Interviewer: The target is a serine/threonine protein kinase from Nocardia stercoris, possibly just one domain of it.

Target sequence: MAAAGPAEASTAWGAASVCGSGYWPLDQHSLGISTVYLAYNGSTDCVVNWLDTAHEGQRTFLGADVETAALRQDDYDFYYHYAGPVRLNAPGQCIYWGGMVGTDANHLSGNWQSGASHCN

Starting minibinder: YNLELTDEDAEMIIEQLREIRKKLNSITDPEKKKEFKEKLKQGIKLSESQGEEATPEQMKRINELIDEILQ

A model of the two together, with the target as the first chain:
Amino acid sequence: MAAAGPAEASTAWGAASVCGSGYWPLDQHSLGISTVYLAYNGSTDCVVNWLDTAHEGQRTFLGADVETAALRQDDYDFYYHYAGPVRLNAPGQCIYWGGMVGTDANHLSGNWQSGASHCN
Amino acid sequence: YNLELTDEDAEMIIEQLREIRKKLNSITDPEKKKEFKEKLKQGIKLSESQGEEATPEQMKRINELIDEILQ
């Protein structure tokens, strides 16, 4: 049996499934035409920035990022569905997580990163 | 028309919850186990606020597993 693919639409649990086995949704932030999802599996934080239903399948500039004081993972490119997953293992550290969306890197309709969060 | 949770989505949630249970059961440190449960509870509360609608049968399956995990 083929492995199950990611969820078809932007949902919190769909993003957790994209992040991997045993992830659950932890937080999210809307960018208007996409949603940045934060998921967690008990050790690792993961970010996915997923186009809303109206824009799913349209080639769009999307970015996802997760960062600590010392490390950053990001994924910025043109995608049809979502950017990420990007992951960091940051025990006991605050993370900063976010994303961007637009027609290209210089014409963003959404761009956001959290303040320090999820510090345990 | 399209806000109802599909059976495929419900099965995906169940599969994820089963893997979460497996990981929780592997944690031996009571403090880390408690922290794991608290973070999971936060995520479950978030997903309830997303407005997704599950059938009574889907909710029963999902809630039974969540209750087992968080007990």
């Amino acid at each position: 049996m083929a492995a199950a693919g990611p969820a078809e639409a932007s949902t919190a649990w769909g993003a957790a499934s994209v992040c991997g086995s045993g992830y659950w949704p932890l937080d999210q932030h809307s960018l208007g035409i996409s949603t940045v999802y934060l998921a967690y599996n008990g050790s690792t934080d993961c970010v996915v920035n997923w186009l809303d239903t109206a824009h799913e399948g349209q080639r769009t500039f999307l970015g996802a990022d997760v960062e600590t004081a010392a490390l950053r993972q990001d994924d910025y490119d043109f995608y049809y569905h979502y950017a990420g997953p990007v992951r960091l293992n940051a025990p006991g550290q605050c993370i900063y997580w976010g994303g961007m969306v637009g027609t290209d890197a210089n014409h963003l309709s959404g761009n956001w990163q959290s303040g320090a969060s999820h510090c345990n | 028309y399209n806000l109802e949770l599909t059976d495929e989505d419900a099965e995906m949630i169940i599969e994820q919850l089963r893997e979460i249970r497996k990981k929780l059961n592997s944690i031996t440190d009571p403090e880390k186990k408690k922290e794991f449960k608290e973070k999971l509870k936060q995520g479950i509360k978030l997903s309830e606020s997303q407005g997704e609608e599950a059938t009574p049968e889907q909710m029963k399956r999902i809630n039974e597993l969540i209750d087992e995990i968080l007990q």

Where is the site?

Designer: It spans a helical stretch around the target's Trp13, a loop from Gly20 to Tyr23, a strand from Trp24 to Gln28, and the region around Tyr40. The binder's first two helices lie against it. Every structure and binding outcome here is computed, not measured.

Interviewer: The first trial puts glutamate in place of the binder's Asp9, which has no steady contact, and glutamine in place of Lys39, which touches the target's Tyr40 and hydrogen-bonds through its backbone to Trp24. What is the effect on affinity?

Designer: Predicted affinity decreases. Glu9 sits against the target's Glu8, while Gln39 keeps Tyr40 but loses the bond. Charge repulsion, the loss of lysine, or both could be responsible.

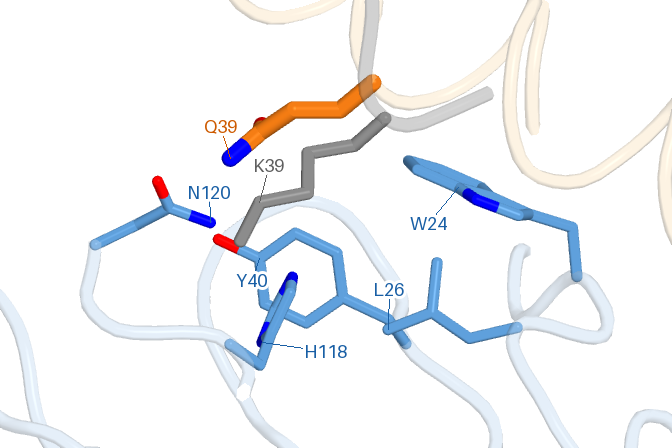
Glutamine in place of Lys39 near the target's Trp24 and Tyr40, with the old side chain gray, the new one orange and target residues blue. Here and below, any dashes link polar atoms that lie close in one sampled model; the description keeps to bonds found in a majority of the models.

Interviewer: Next, on the second helix, phenylalanine goes in place of Leu40, which rests on the target's Trp24, and glutamate in place of Gln50, which hydrogen-bonds to its Gln28. How does affinity change?

Designer: The prediction raises it, making this the running best. Phe40 stays on Trp24, while Glu50 moves to the target's Thr11 and Ala12, bonding to the latter's backbone. Aromatic packing and a carboxylate accepting a backbone hydrogen bond are both plausible gains, but I can't separate them.

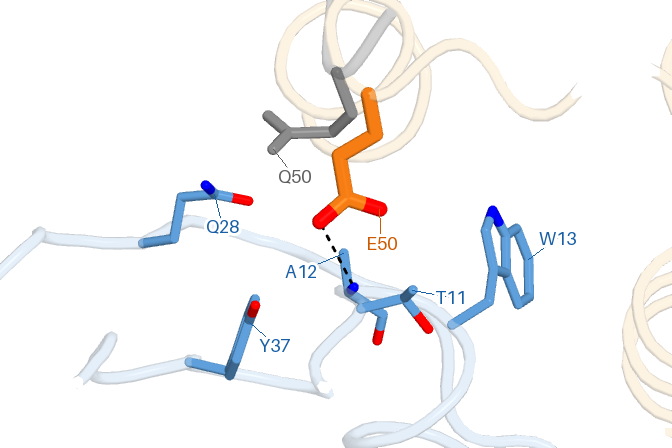
Glutamate in place of Gln50, with the target's Thr11, Ala12 and Gln28.

Interviewer: The binder's Gln16, on the first helix, touches the target's Trp13 and Ser17 and bonds to the backbone of Gly20 and Tyr23. Its Lys39 contacts Trp24, Leu26 and Tyr40. Tighter or looser with tyrosine in place of Gln16 and arginine in place of Lys39?

Designer: Much looser, by prediction. No reliable binding arrangement emerges, so there are no contacts to read. Tyrosine may be too bulky for glutamine's niche, though arginine could contribute.

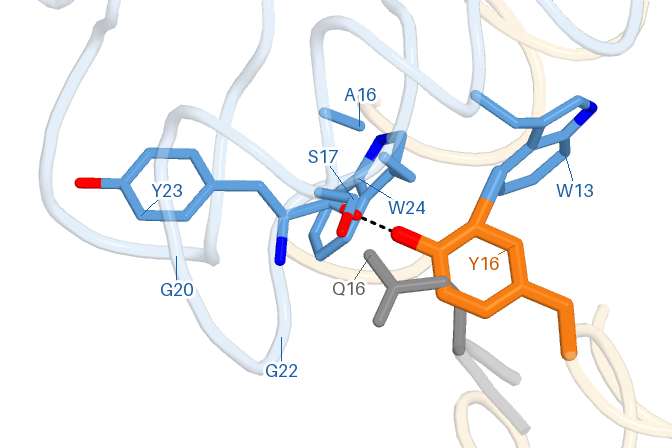
Tyrosine in place of Gln16, with the target's Trp13, Gly20 and Tyr23.

Interviewer: Evaluate glutamine in place of Glu19, which hydrogen-bonds to the target's Ser21, with leucine in place of Gln42, which grazes its Leu26 and His118.

Designer: No discernible effect on predicted affinity, so the running best stands. Gln19 keeps the bond, suggesting it needs no charge. Leu42 finds no lasting partner, and the binder's Glu50 loses contacts with Thr11 and Ala12.

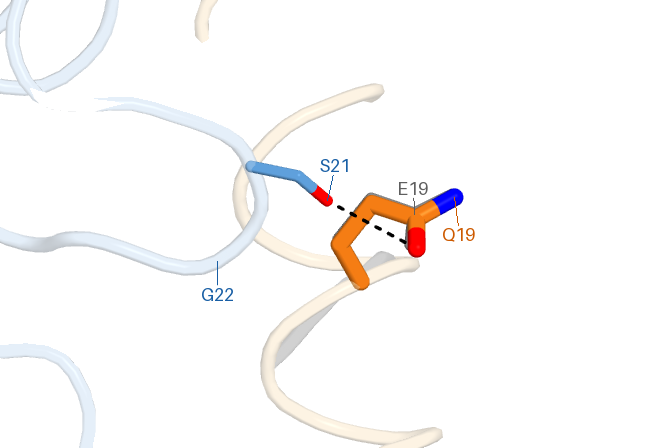
Glutamine in place of Glu19, beside the target's Ser21 and Gly22.

Interviewer: How does phenylalanine in place of Leu46, which only brushes the target's Leu26, change affinity?

Designer: It lowers it in the model. The ring reaches the target's Leu26, Asp27 and Gln28, but the binder shifts and its Ser47 leaves Pro25. The extra bulk seems to cost more in overall fit than it gains locally.

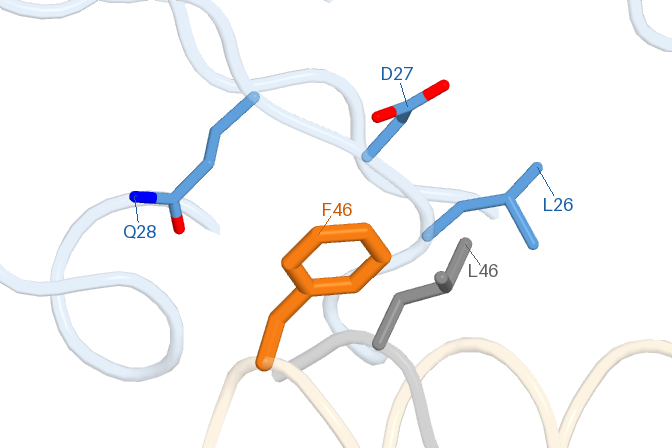
Phenylalanine in place of Leu46, with the target's Leu26, Asp27 and Gln28.

Interviewer: Tighter or looser with asparagine in place of Gln16, that partner of the target's loop backbone, and isoleucine in place of Lys23, which skims the target's Ser21 and Asn41?

Designer: Far looser, as computed. Asn16 touches Trp13 but makes no backbone bonds, and Ile23 just grazes Gly22. The binder's Glu19 and Lys39 also lose hydrogen bonds. The shorter amide may lack the reach, though isoleucine could share the blame.

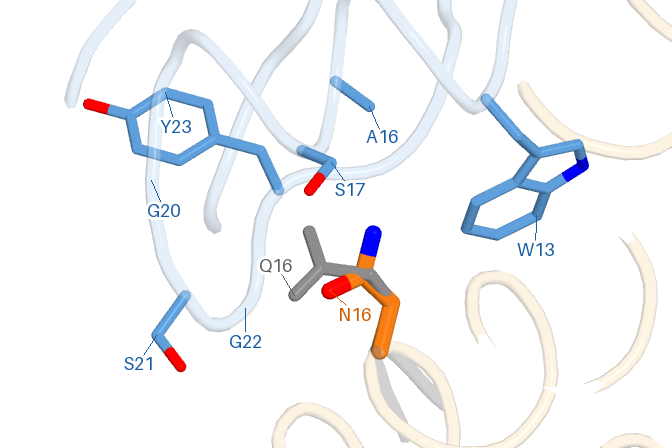
Asparagine in place of Gln16, with the target's Trp13, Gly20 and Tyr23.

Interviewer: Evaluate leucine in place of Gly51, on the second helix, and lysine in place of Glu64, on the third. Neither original residue steadily touches the target.

Designer: Predicted affinity increases, and both mutations join the running best. Leu51 lightly meets the target's Trp13, while Lys64 stays clear of the interface. The binder's Leu46 gains Pro25 and its Glu50 bonds to Thr11, though other contacts fade. Replacing glycine may steady the helix, but the contacts don't settle the cause.

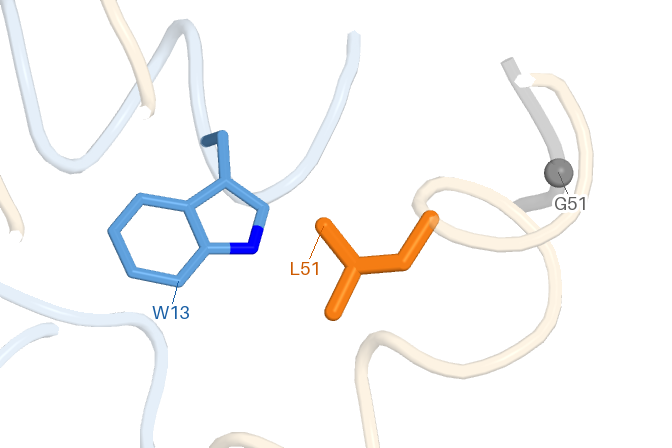
Leucine in place of Gly51 near the target's Trp13, with the old binder laid onto the new pose.

Interviewer: Now lysine in place of Gln16, currently bonded to the target's backbone at Ala16, Gly20, Gly22 and Tyr23, and phenylalanine in place of Leu51, at the edge of Trp13. How does affinity change?

Designer: The prediction lowers it sharply. Phe51 settles against Trp13, but Lys16 keeps only the Gly20 bond, and the binder's Glu50 loses its bond to Thr11. Lysine's side chain donates hydrogen bonds but cannot accept them, which may matter here.

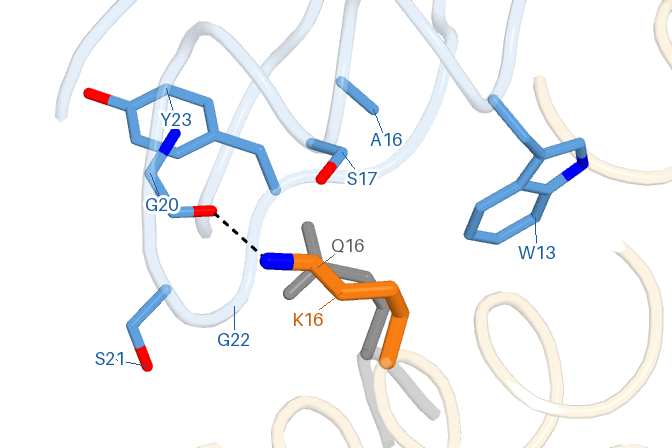
Lysine in place of Gln16, with the target's Ala16, Gly20, Gly22 and Tyr23.

Interviewer: The binder's Phe36 lies against the target's Trp24 and Gly42. Tighter or looser with leucine in its place?

Designer: Tighter in the model, so it is carried forward. Leu36 keeps only Gly42, but the binder's Leu24 now reaches the target's Trp24, and its Gln16 gains Ser17, while Ser47 loses some contact with Trp13. The smaller side chain probably lets its neighbour move in.

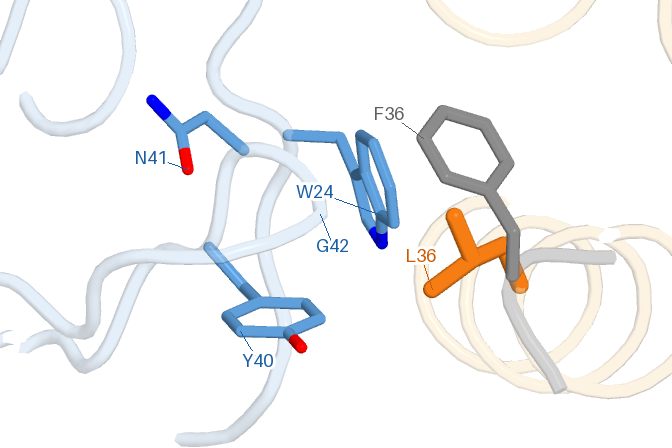
Leucine in place of Phe36, with the target's Trp24 and Gly42.

Interviewer: Evaluate isoleucine in place of Lys23, now bonded to the backbone of the target's Asn41, with phenylalanine in place of Leu46, now lying along the target from Pro25 to Gln28.

Designer: Predicted affinity falls steeply, with no dependable placement of the binder. Phe46 is unfavorable on its own in the earlier trial, and isoleucine's side chain cannot hydrogen-bond, so both may contribute.

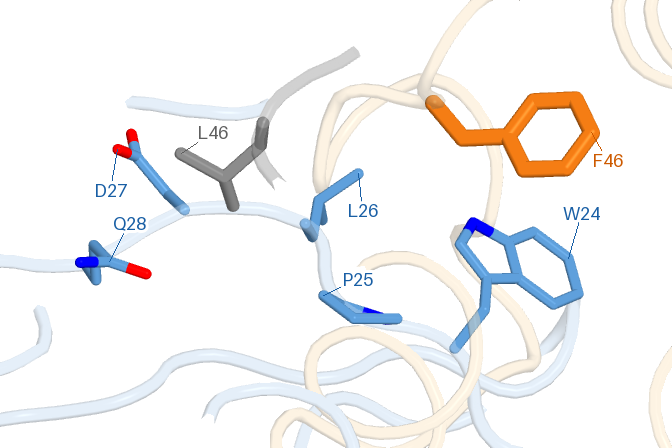
Phenylalanine in place of Leu46 by the target's Pro25 to Gln28, with the variant laid onto the earlier design's pose.

Interviewer: How does affinity change with tyrosine in place of Gln16 and histidine in place of Lys23, both of which bond to the target's backbone?

Designer: It is expected to drop greatly, and the model cannot place the binder with confidence. Tyrosine is common to this trial and its earlier pairing with arginine, which points toward it without clearing histidine.

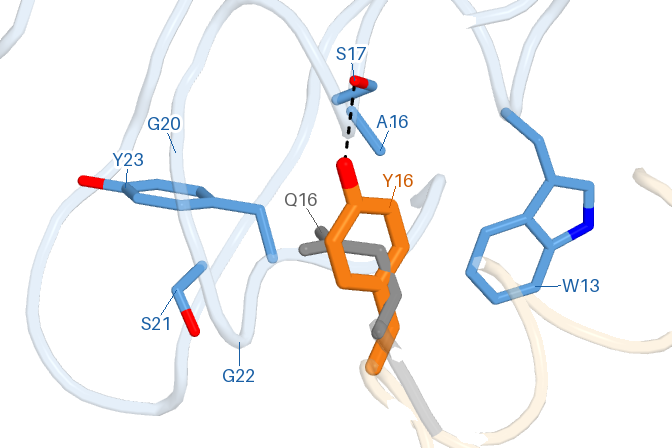
Tyrosine in place of Gln16, with the target's Ala16, Gly20 and Tyr23.

Interviewer: Tighter or looser with leucine in place of Glu4, a binder loop residue with no steady target contact?

Designer: Neither, really, in the prediction, and it isn't kept. Leu4 finds no partner either, presumably being too far from the site.

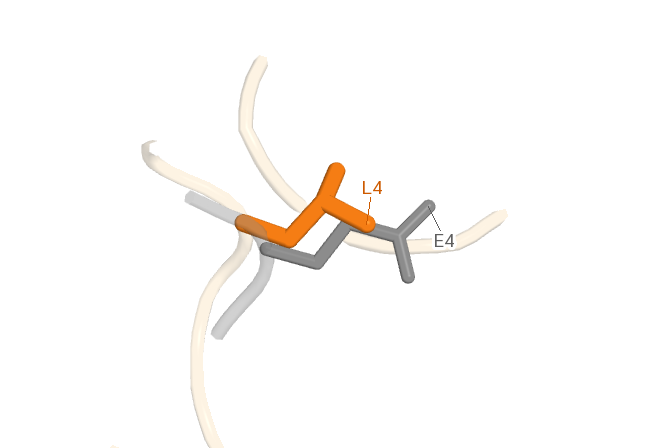
Leucine in place of Glu4, with no target residue close enough to draw.

Interviewer: Evaluate aspartate in place of Leu46, which covers the target's Pro25 through Gln28.

Designer: Computed affinity decreases. Asp46 retains just a slight touch on Leu26, and the binder's Lys39 trades Leu26 for Asn120. A short, charged side chain probably covers this patch poorly. Taken with the phenylalanine result, that suggests a medium-sized hydrophobic residue fits best.

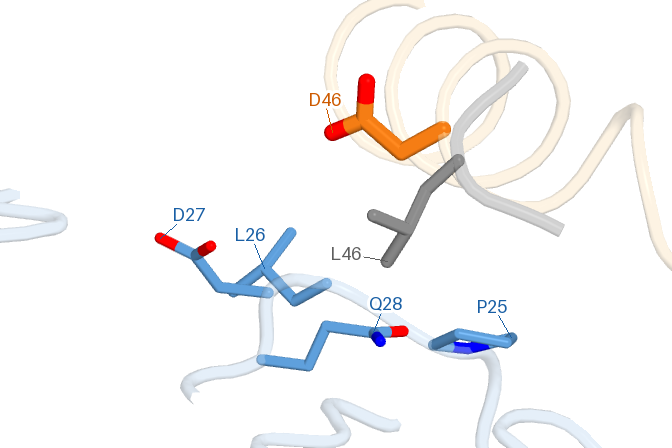
Aspartate in place of Leu46, with the target's Pro25 to Gln28.

Interviewer: How does affinity change with alanine in place of Glu35, which grazes the target's Asn120, and phenylalanine in place of Leu36, which touches its Gly42?

Designer: The model lowers it. Ala35 has no steady contact. Phe36 regains the target's Trp24 while the binder's Leu24 loses it, mirroring the earlier swap, so the reversal alone could explain this.

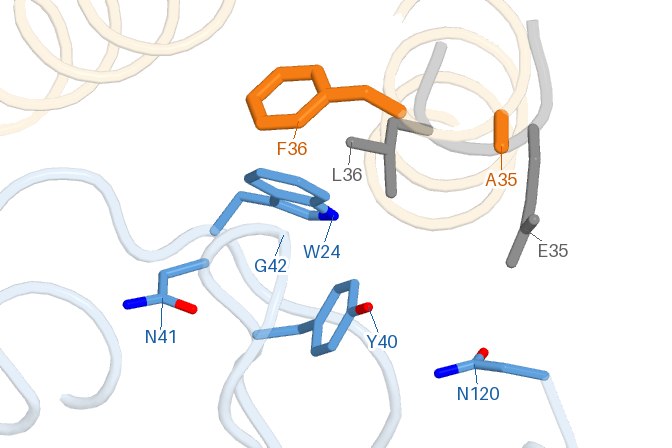
Phenylalanine in place of Leu36 and alanine in place of Glu35, with the target's Trp24, Gly42 and Asn120.

Interviewer: Tighter or looser with leucine in place of Met12 and isoleucine in place of Gln16? Both originals touch the target's Trp13 and Ser17, and glutamine adds its backbone bonds.

Designer: Much looser, the prediction says. Leu12 loses Trp13. Ile16 touches both residues but makes no hydrogen bonds, which suggests that packing alone cannot replace glutamine, although the methionine's loss may count too.

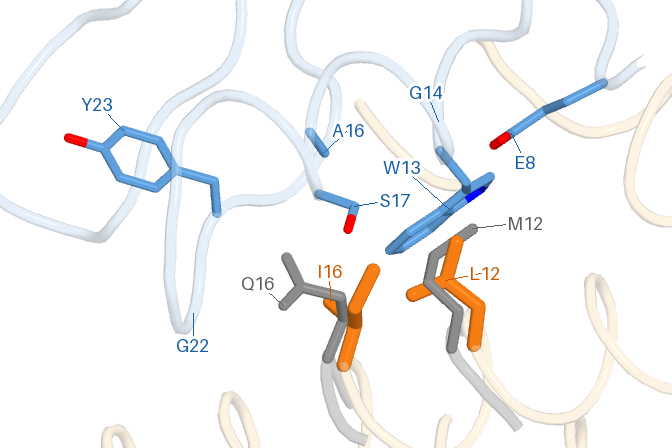
Isoleucine in place of Gln16 and leucine in place of Met12, with the target's Trp13, Ser17 and Tyr23.

Interviewer: Evaluate asparagine in place of Gln16, with those same contacts, plus phenylalanine in place of Leu36, beside the target's Gly42.

Designer: Predicted affinity decreases greatly. Asn16 bonds to the backbone of Gly22 and Tyr23 but leaves Trp13, as does the binder's Leu17. Phe36 again takes the target's Trp24 from the binder's Leu24. The drop exceeds what position 36 alone suggests, so asparagine may be too short to bond and pack at once.

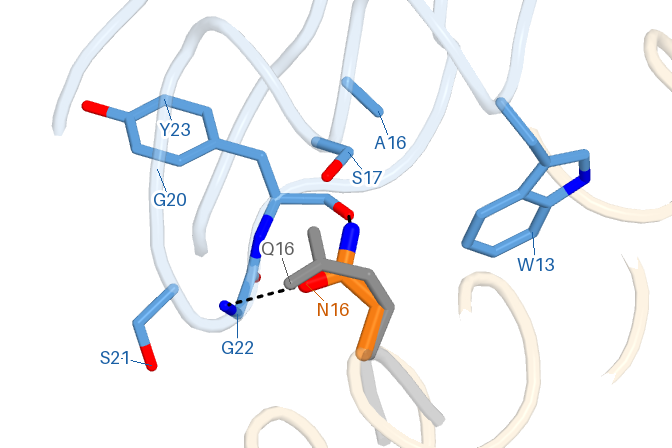
Asparagine in place of Gln16, with the target's Trp13, Gly22 and Tyr23.

Interviewer: How does affinity change with phenylalanine in place of Leu36, by the target's Gly42, and aspartate in place of Lys39, which rests on its Leu26 and Tyr40?

Designer: It falls a long way in the prediction. Asp39 keeps Tyr40 and bonds to Asn120 and, through its own backbone, to Trp24, but leaves Leu26. Phe36 again displaces the binder's Leu24, and the binder's Leu46 loses Pro25 and Asp27. The new bonds apparently don't make up for the lost packing.

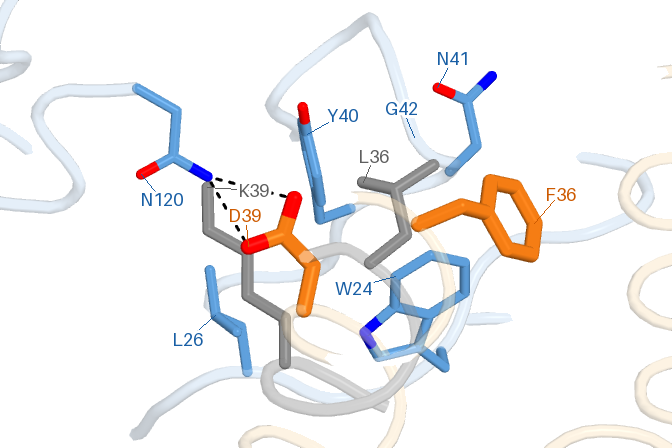
Aspartate in place of Lys39 and phenylalanine in place of Leu36, with the target's Trp24, Leu26, Tyr40 and Asn120.

Interviewer: Which design comes out best overall?

Designer: The one carrying Leu36, Phe40, Glu50, Leu51 and Lys64. It is predicted to bind far better than the start, with a confidently modelled interface.

Final sequence: YNLELTDEDAEMIIEQLREIRKKLNSITDPEKKKELKEKFKQGIKLSESELEEATPEQMKRINKLIDEILQ

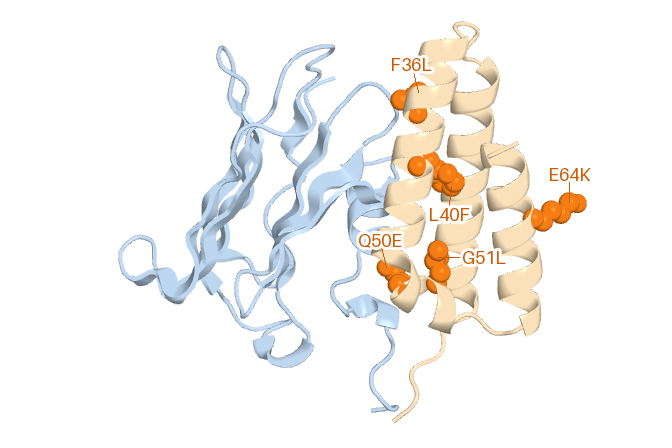
The final complex, with the target pale blue, the binder pale orange and side chains that differ from the start as orange spheres.

Interviewer: What does this target want from a binder?

Designer: The predictions favor hydrophobic cover for its tryptophans: the binder's Met12, Ile13, Leu17 and Ile20 on Trp13, and its Ile20, Leu24 and Phe40 on Trp24. They favor leucine over phenylalanine at binder position 36, and leucine at 46 along the target's strand.

Among the binder's polar residues, they favor Gln16, which both touches Trp13 and bonds to the target's backbone. Every replacement fares far worse, although each comes with another mutation. They also favor keeping Lys23 by the target's Asn41, Lys39 across Leu26 and Tyr40, Ser47 bonded to Trp13, and Glu50 bonded from Thr11 to Trp13. Either glutamate or glutamine seems to serve at binder position 19.

They argue against extra bulk at binder positions 36 and 46, aspartate at 46 and probably 39, and, more tentatively, an acidic side chain reaching toward the target's Glu8.